Engineer: An arginine juts from a helix of our target, an archaeal methylated-DNA--protein-cysteine methyltransferase, and an 88-residue minibinder sits against it.

The target sequence is MTDTDIIFSPALDCYLELIYNSGLSSIRFIRCKDKMIHKRTFNTTVELEEYFRGERTEFSCEVDLSNLSDFVRRVLEETRKIKYGTVVTYSDLSRRIGSNAVRAVGGALGRNPVPIIIPCHRVVAKNGIGGYSCGVDMKIKLLELERKHLSNNL

The starting binder is SSFKINENMTLDDLEMIIMAELDEDAPYGDDDFVPTKKDIKKVIKIVKKARKELLKKNKPVKVGGVKFSVDEIKKIDKLLKKLEKKLQ

Here is the predicted structure of the unmutated complex.
């Protein structure tokens, strides 16, 4: 059984569709609000709204990563430790998991089912922004949001 | 050059890792290491041995630290084809 919720992000100028199964299972970036949800099921929607307002830097929700392979799960668990308003490189993240497979780390980040909650936007290339599964523009907006609020009021 | 295989790695992880590391168009930019033809041959050797043992034993096997199950023989054949193409 699947529950959904939709929020609008002014910072990203798009909607986020949250999909719940036995917990938050995915976040999708969408362009319209064709699905209308009258009741929120989980606290994560509130936390995301607070994040987009610059009022929250960490999330408390549990994420179900059990469908992911061991390597992908390990990458995403280390990614969740990257602090608000900071970045690490793909090489740094690879070293944190005991691997020299830097390209595979990038691939695993692309399999992140819950962007923002697991902050794959905080992983960048040595010489540039790197990739992002929902587009580099979204990655830049997320990093700018965090930089703006870290330096102002956090 | 050392392509690193973790103990108890699954076939799905092995395939994802080796194929990602061999992707010439990967956008991540800070990679000082690319698997060599020797690394590719090492993976091929492991996967071929696993295929042979799966057919002989008809039960799960572990080769080179990698776990393989009987129902993965078709995946092994697909991976071998991809890796042998990369050696050409």

How do they meet?

Analyst: That arginine, target Arg103, forms a salt bridge with binder Asp31, in a loop. The binder's first helix lies across target Phe71 and Ala104. All structures and changes in binding here are predictions, not measurements.

Engineer: Each variant alters the baseline, the best binder so far. What does p.Ile17Trp+p.Ala26Trp do? Ile17 rests against target Phe71 and Ala104, and Ala26 against target Arg103.

Analyst: The predicted effect is negative, and no reliable pose emerges. Either tryptophan may be too bulky.

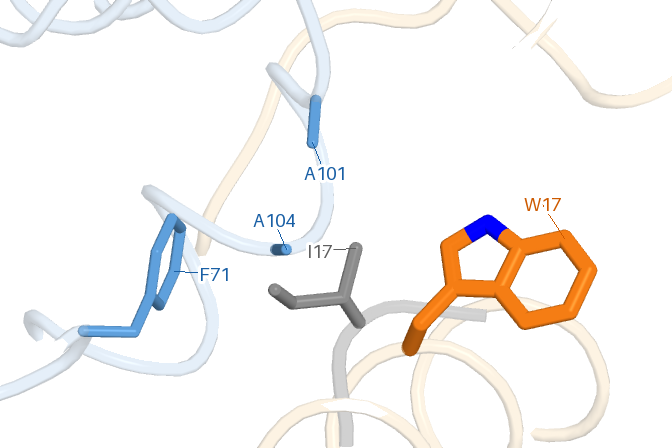
Substitution p.Ile17Trp overlaid on the baseline pose, with the old side chain gray, the new orange, and target Phe71, Ala101 and Ala104 blue. Throughout, dashed lines are the polar contacts of just the one model drawn; the text counts only contacts that most of the models share.

Engineer: And p.Ala26Asp+p.Asp30Arg? Ala26 touches target Arg103, and Asp30 target Lys126.

Analyst: Predicted affinity decreases. Asp26 gains a salt bridge to target Arg103, but Arg30 lies against target Val102 and that same arginine, so repulsion may outweigh the gain.

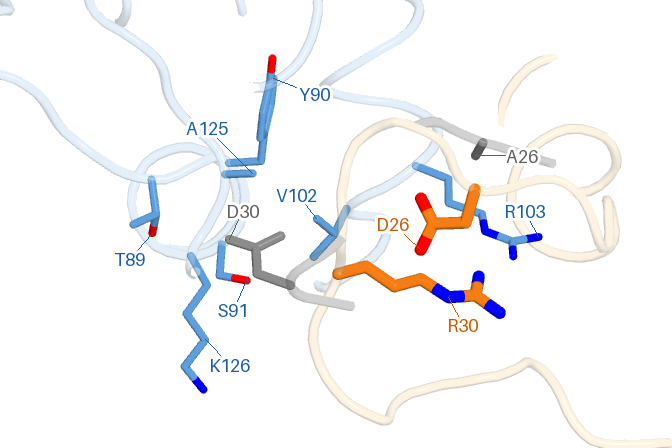
Substitutions p.Ala26Asp+p.Asp30Arg with target Val102, Arg103 and Lys126.

Engineer: What about p.Ile17Phe+p.Ala20Trp+p.Asp32Gln? Ile17 and Ala20 share target Ala104, Ile17 also meets target Phe71, and Asp32 grazes target Lys126.

Analyst: It is a far poorer predicted binder, with no dependable placement. Two aromatic rings could crowd the closely fitting helix, though no substitution is isolated.

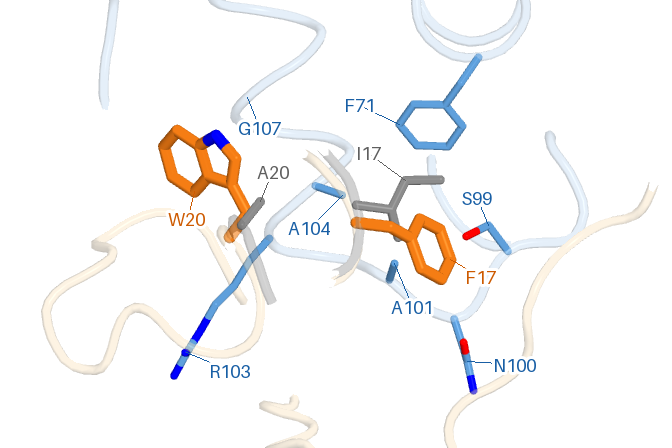
Substitutions p.Ile17Phe+p.Ala20Trp with target Phe71 and Ala104.

Engineer: Take p.Asn6Val+p.Asp13Met+p.Phe33Thr. Asp13 hydrogen-bonds to target Ser69 and the Phe71 backbone. Asn6 brushes target Arg74, and Phe33 brushes target Asn100 and Arg103.

Analyst: The modelled interaction gets much weaker, and the pose is uncertain. I suspect the loss of Asp13, since the other two make so little contact.

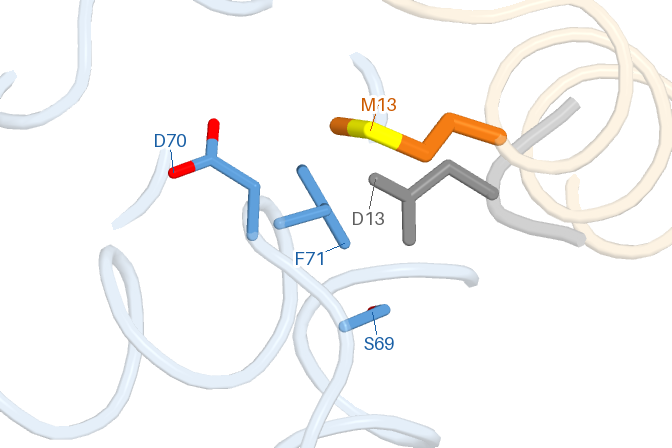
Substitution p.Asp13Met with target Ser69, Asp70 and Phe71.

Engineer: And p.Asp13Gln alone? Besides its hydrogen bonds, Asp13 leans on target Phe71 and sits near the like charge of target Asp70.

Analyst: Predicted affinity decreases sharply, leaving no trustworthy pose. Target Phe71 lies in a helix's first turn, where exposed backbone NH groups suit a carboxylate. That fit probably matters more than the nearby repulsion.

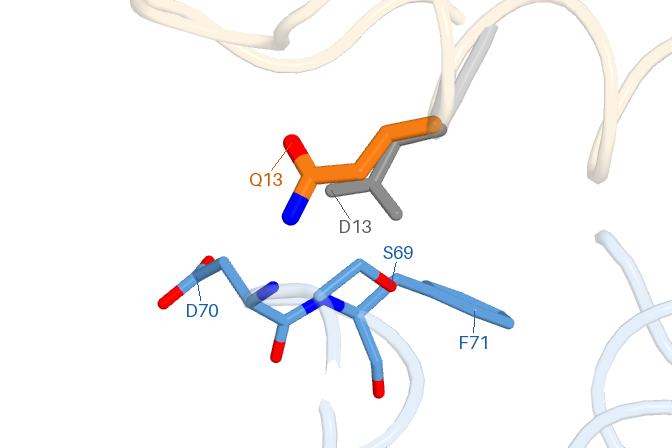
Substitution p.Asp13Gln overlaid on the baseline pose, beside target Ser69, Asp70 and Phe71.

Engineer: How does p.Glu21Lys+p.Ala26Gly fare? Glu21 hydrogen-bonds to the backbone of target Val102, Arg103 and Ala104, while Ala26 touches that arginine.

Analyst: It is far inferior by the score, with its contacts unresolved. Glu21 appears to cap the start of another target helix, which lysine would do poorly. Glycine may also loosen the loop.

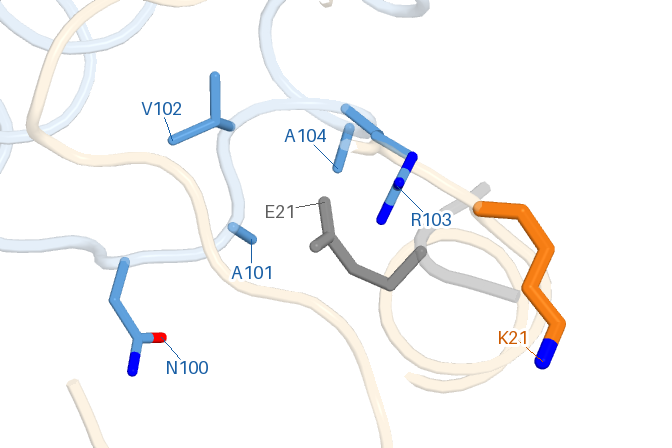
Substitution p.Glu21Lys overlaid on the baseline pose, beside target Val102, Arg103 and Ala104.

Engineer: Consider p.Ala20Leu+p.Glu21Leu+p.Phe33Tyr. Ala20 meets target Ala104, Glu21 holds that backbone, and Phe33 skims target Asn100 and Arg103.

Analyst: The predicted effect is strongly negative, and the binder has no settled position. Leucine's side chain cannot accept hydrogen bonds, so position 21 is a plausible cause, though the others may contribute.

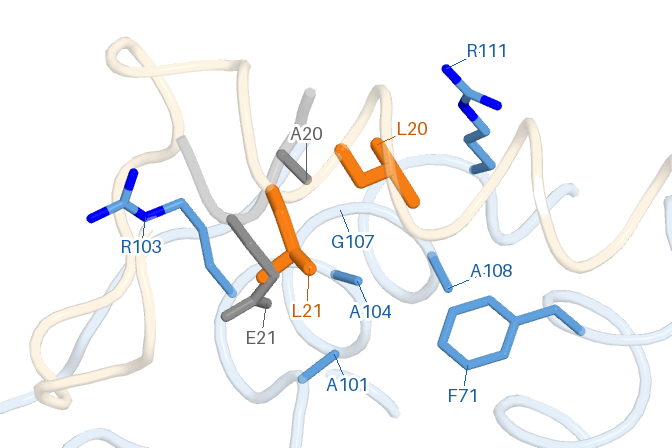
Substitutions p.Ala20Leu+p.Glu21Leu with target Ala101, Arg103 and Ala104.

Engineer: What of p.Glu21Asp? Glu21 lies against target Ala101 and Arg103 while making those backbone bonds.

Analyst: This is a much poorer predicted binder, without a reliable pose. The charge is unchanged, which suggests that reach matters: aspartate is one methylene shorter.

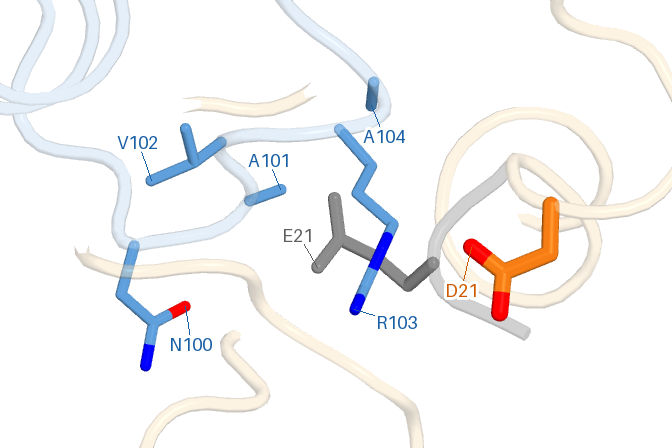
Substitution p.Glu21Asp overlaid on the baseline pose, beside target Val102, Arg103 and Ala104.

Engineer: And p.Asp13Gln+p.Tyr28Lys? Asp13 bonds to target Ser69 and Phe71. Tyr28 contacts target Tyr90 and Gly106, hydrogen-bonding to the glycine's backbone.

Analyst: The modelled interaction gets far weaker, with no clear placement. Glutamine at 13 does that alone, so the lysine's effect is unknown.

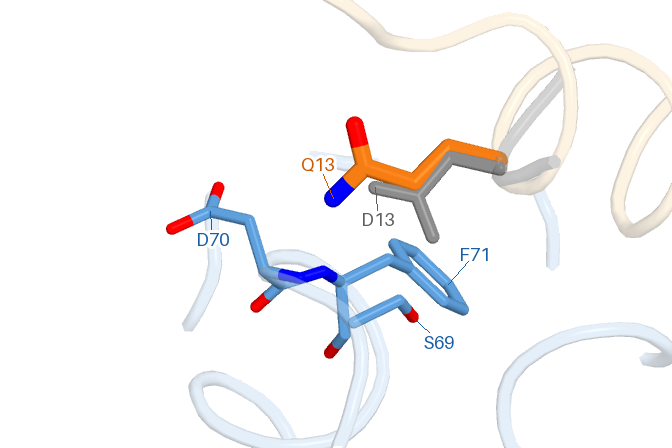
Substitution p.Asp13Gln from this pair, overlaid on the baseline pose near target Ser69, Asp70 and Phe71.

Engineer: Next is p.Asn6Gln+p.Asp13Ser+p.Asp30Tyr. On the target, Arg74 is grazed by Asn6, Ser69 and Phe71 are held by Asp13, and Lys126 is touched by Asp30.

Analyst: Predicted affinity decreases greatly, and the pose is doubtful. Short, neutral serine probably cannot replace the carboxylate, although the three effects are inseparable.

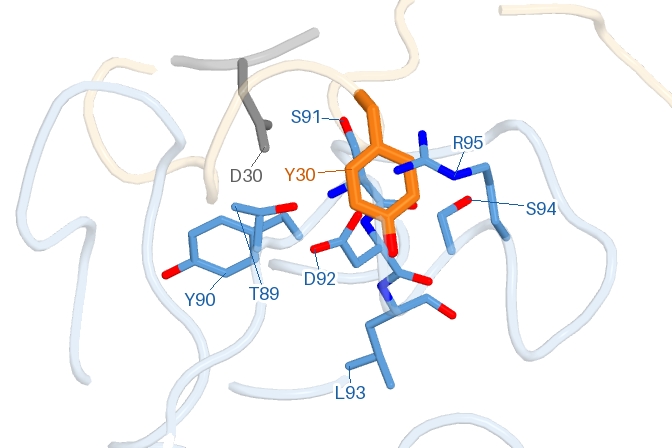
Substitution p.Asp30Tyr overlaid on the baseline pose, beside target Tyr90 and Ser91.

Engineer: What happens with p.Asp13Asn+p.Ile17Gln+p.Tyr28Glu? Asp13 and Ile17 both contact target Phe71, and Tyr28 meets target Tyr90 and Gly106.

Analyst: By the score it is far inferior, and no convincing complex emerges. Removing the charge at 13 and two largely nonpolar side chains could each hurt.

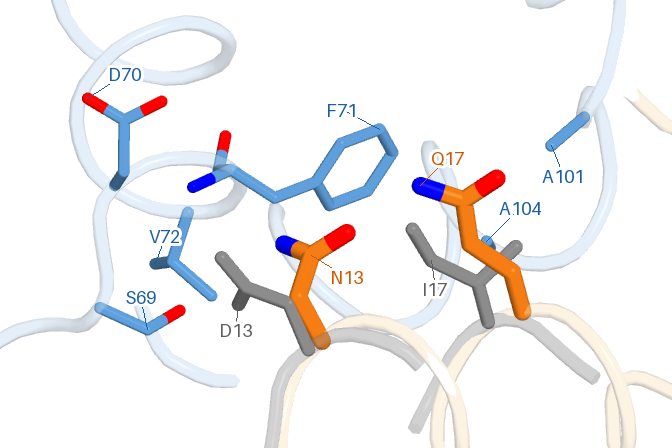
Substitutions p.Asp13Asn+p.Ile17Gln overlaid on the baseline pose, beside target Ser69, Phe71 and Ala104.

Engineer: And p.Met16Asp+p.Ala26Asp? Met16 nestles against target Phe71, Val72 and Arg111, and Ala26 against target Arg103.

Analyst: The predicted effect is negative, with the new contacts undetermined. A charge beside those hydrophobic target residues is probably costly.

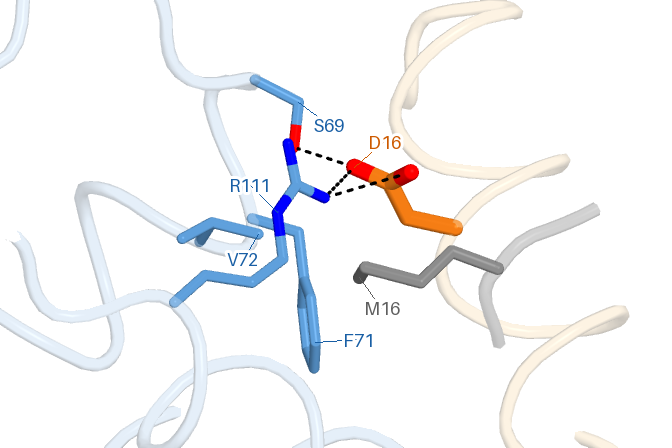
Substitution p.Met16Asp with target Phe71, Val72 and Arg111.

Engineer: How about p.Ala20Asp+p.Glu24Lys+p.Lys78Arg? Ala20 touches target Ala104. Glu24, in a loop, and Lys78, in the binder's third helix, make no lasting contact.

Analyst: Predicted affinity increases, and this becomes the baseline. Asp20 keeps the contact with target Ala104 and adds a salt bridge to target Arg111, while Lys24 and Arg78 have no steady target partner. Elsewhere, binder Pro27 now meets target Gly130, and binder Asp30 touches target Ser91 and hydrogen-bonds to the target's Tyr90 backbone. The bridge is the likeliest reason, but it is not tested alone.

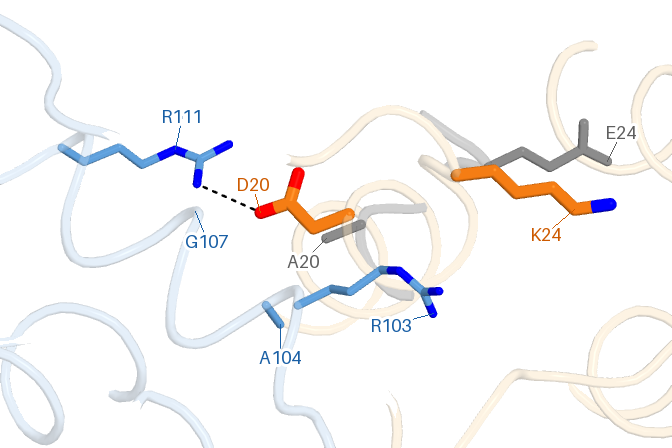
Substitutions p.Ala20Asp+p.Glu24Lys with target Arg103, Ala104 and Arg111.

Engineer: What about p.Leu11Phe? Leu11, in the first helix, has no consistent target contact.

Analyst: It is a better predicted binder and is carried forward. Phe11 also stays off the target, and binder Asp30 loses touch with target Lys126. The contacts don't explain the gain.

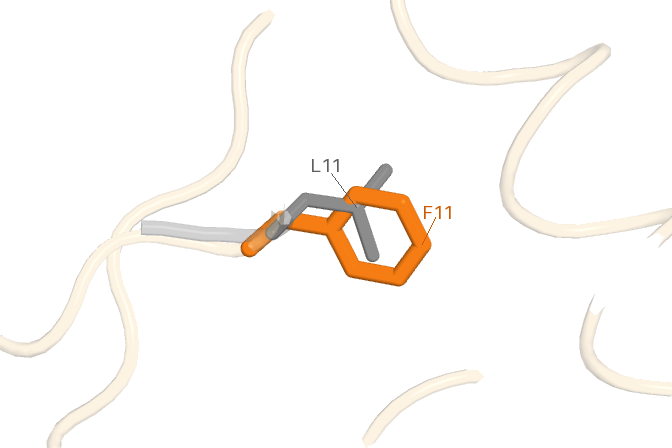
Substitution p.Leu11Phe, with no target residue near enough to draw.

Engineer: Take p.Lys4Thr+p.Met16Leu+p.Lys24Asp. In this baseline Lys4 grazes target Asn100, Lys24 grazes target Arg103, and Met16 spans target Phe71, Val72 and Arg111.

Analyst: Predicted affinity is essentially unchanged, so the baseline stays. Thr4 makes no steady contact, Leu16 retains only target Arg111, and Asp24 still just brushes target Arg103. That arginine gains hydrogen bonds with the backbone of binder Glu21 and Asp23, plus contact with binder Ala26. Gains and losses may cancel.

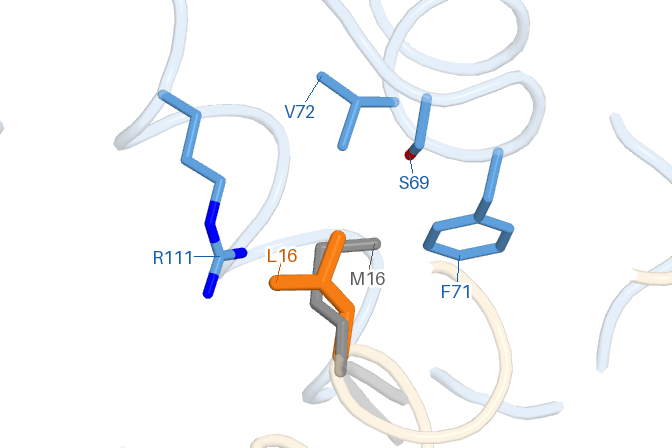
Substitution p.Met16Leu with target Phe71, Val72 and Arg111.

Engineer: And p.Phe3Tyr+p.Lys4Ile? In the binder's opening loop, Phe3 has no regular target partner, and Lys4 skims target Asn100.

Analyst: The modelled interaction gets stronger, and both substitutions are kept. Tyr3 settles against target Asn100 and Ala101, while Ile4 makes no stable contact. The added packing may explain it, though isoleucine could help by shaping the loop.

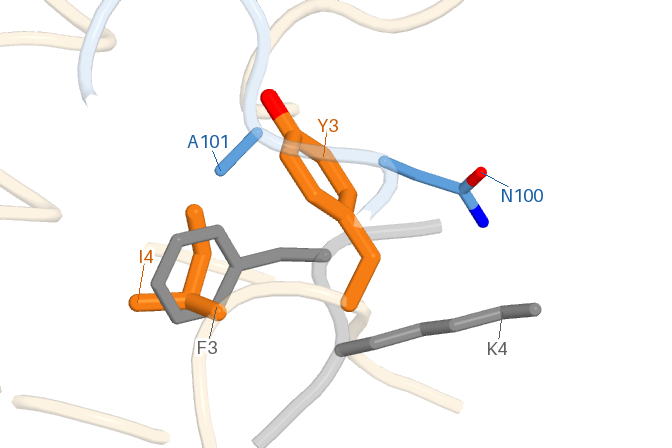
Substitutions p.Phe3Tyr+p.Lys4Ile with target Asn100 and Ala101.

Engineer: Which design is best overall?

Analyst: That one, carrying p.Phe3Tyr+p.Lys4Ile+p.Leu11Phe+p.Ala20Asp+p.Glu24Lys+p.Lys78Arg. It is far superior to the start by the score, and its interface is confidently predicted.

Its sequence is SSYIINENMTFDDLEMIIMDELDKDAPYGDDDFVPTKKDIKKVIKIVKKARKELLKKNKPVKVGGVKFSVDEIKKIDRLLKKLEKKLQ

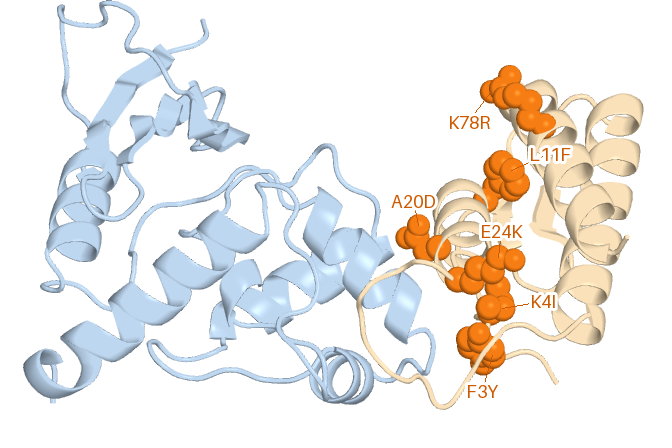
The final complex, with the target pale blue, the binder pale orange and side chains that differ from the start as orange spheres.

Engineer: So what does this target want from a binder?

Analyst: The predictions favor precisely placed carboxylates at the starts of two target helices: binder Asp13 by target Ser69 and Phe71, and binder Glu21 on the backbone of target Val102 to Ala104. Single substitutions support both. Between them, binder Met16 and Ile17 cover target Phe71 with nonpolar side chains, though leucine at 16 is tolerated in one combination.

The best model also pairs binder Asp20 with target Arg111 and binder Asp31 with target Arg103. Aromatic rings extend the interface, with binder Tyr3 on target Asn100 and Ala101, and binder Tyr28 on target Tyr90, Arg103 and Gly106.

The predictions argue most clearly against replacing Asp13 or even shortening Glu21. Less certainly, since the evidence comes from combined substitutions, they disfavor bulky rings at binder positions 17 and 20, an acid at 16, and a positive charge at 30 beside target Arg103.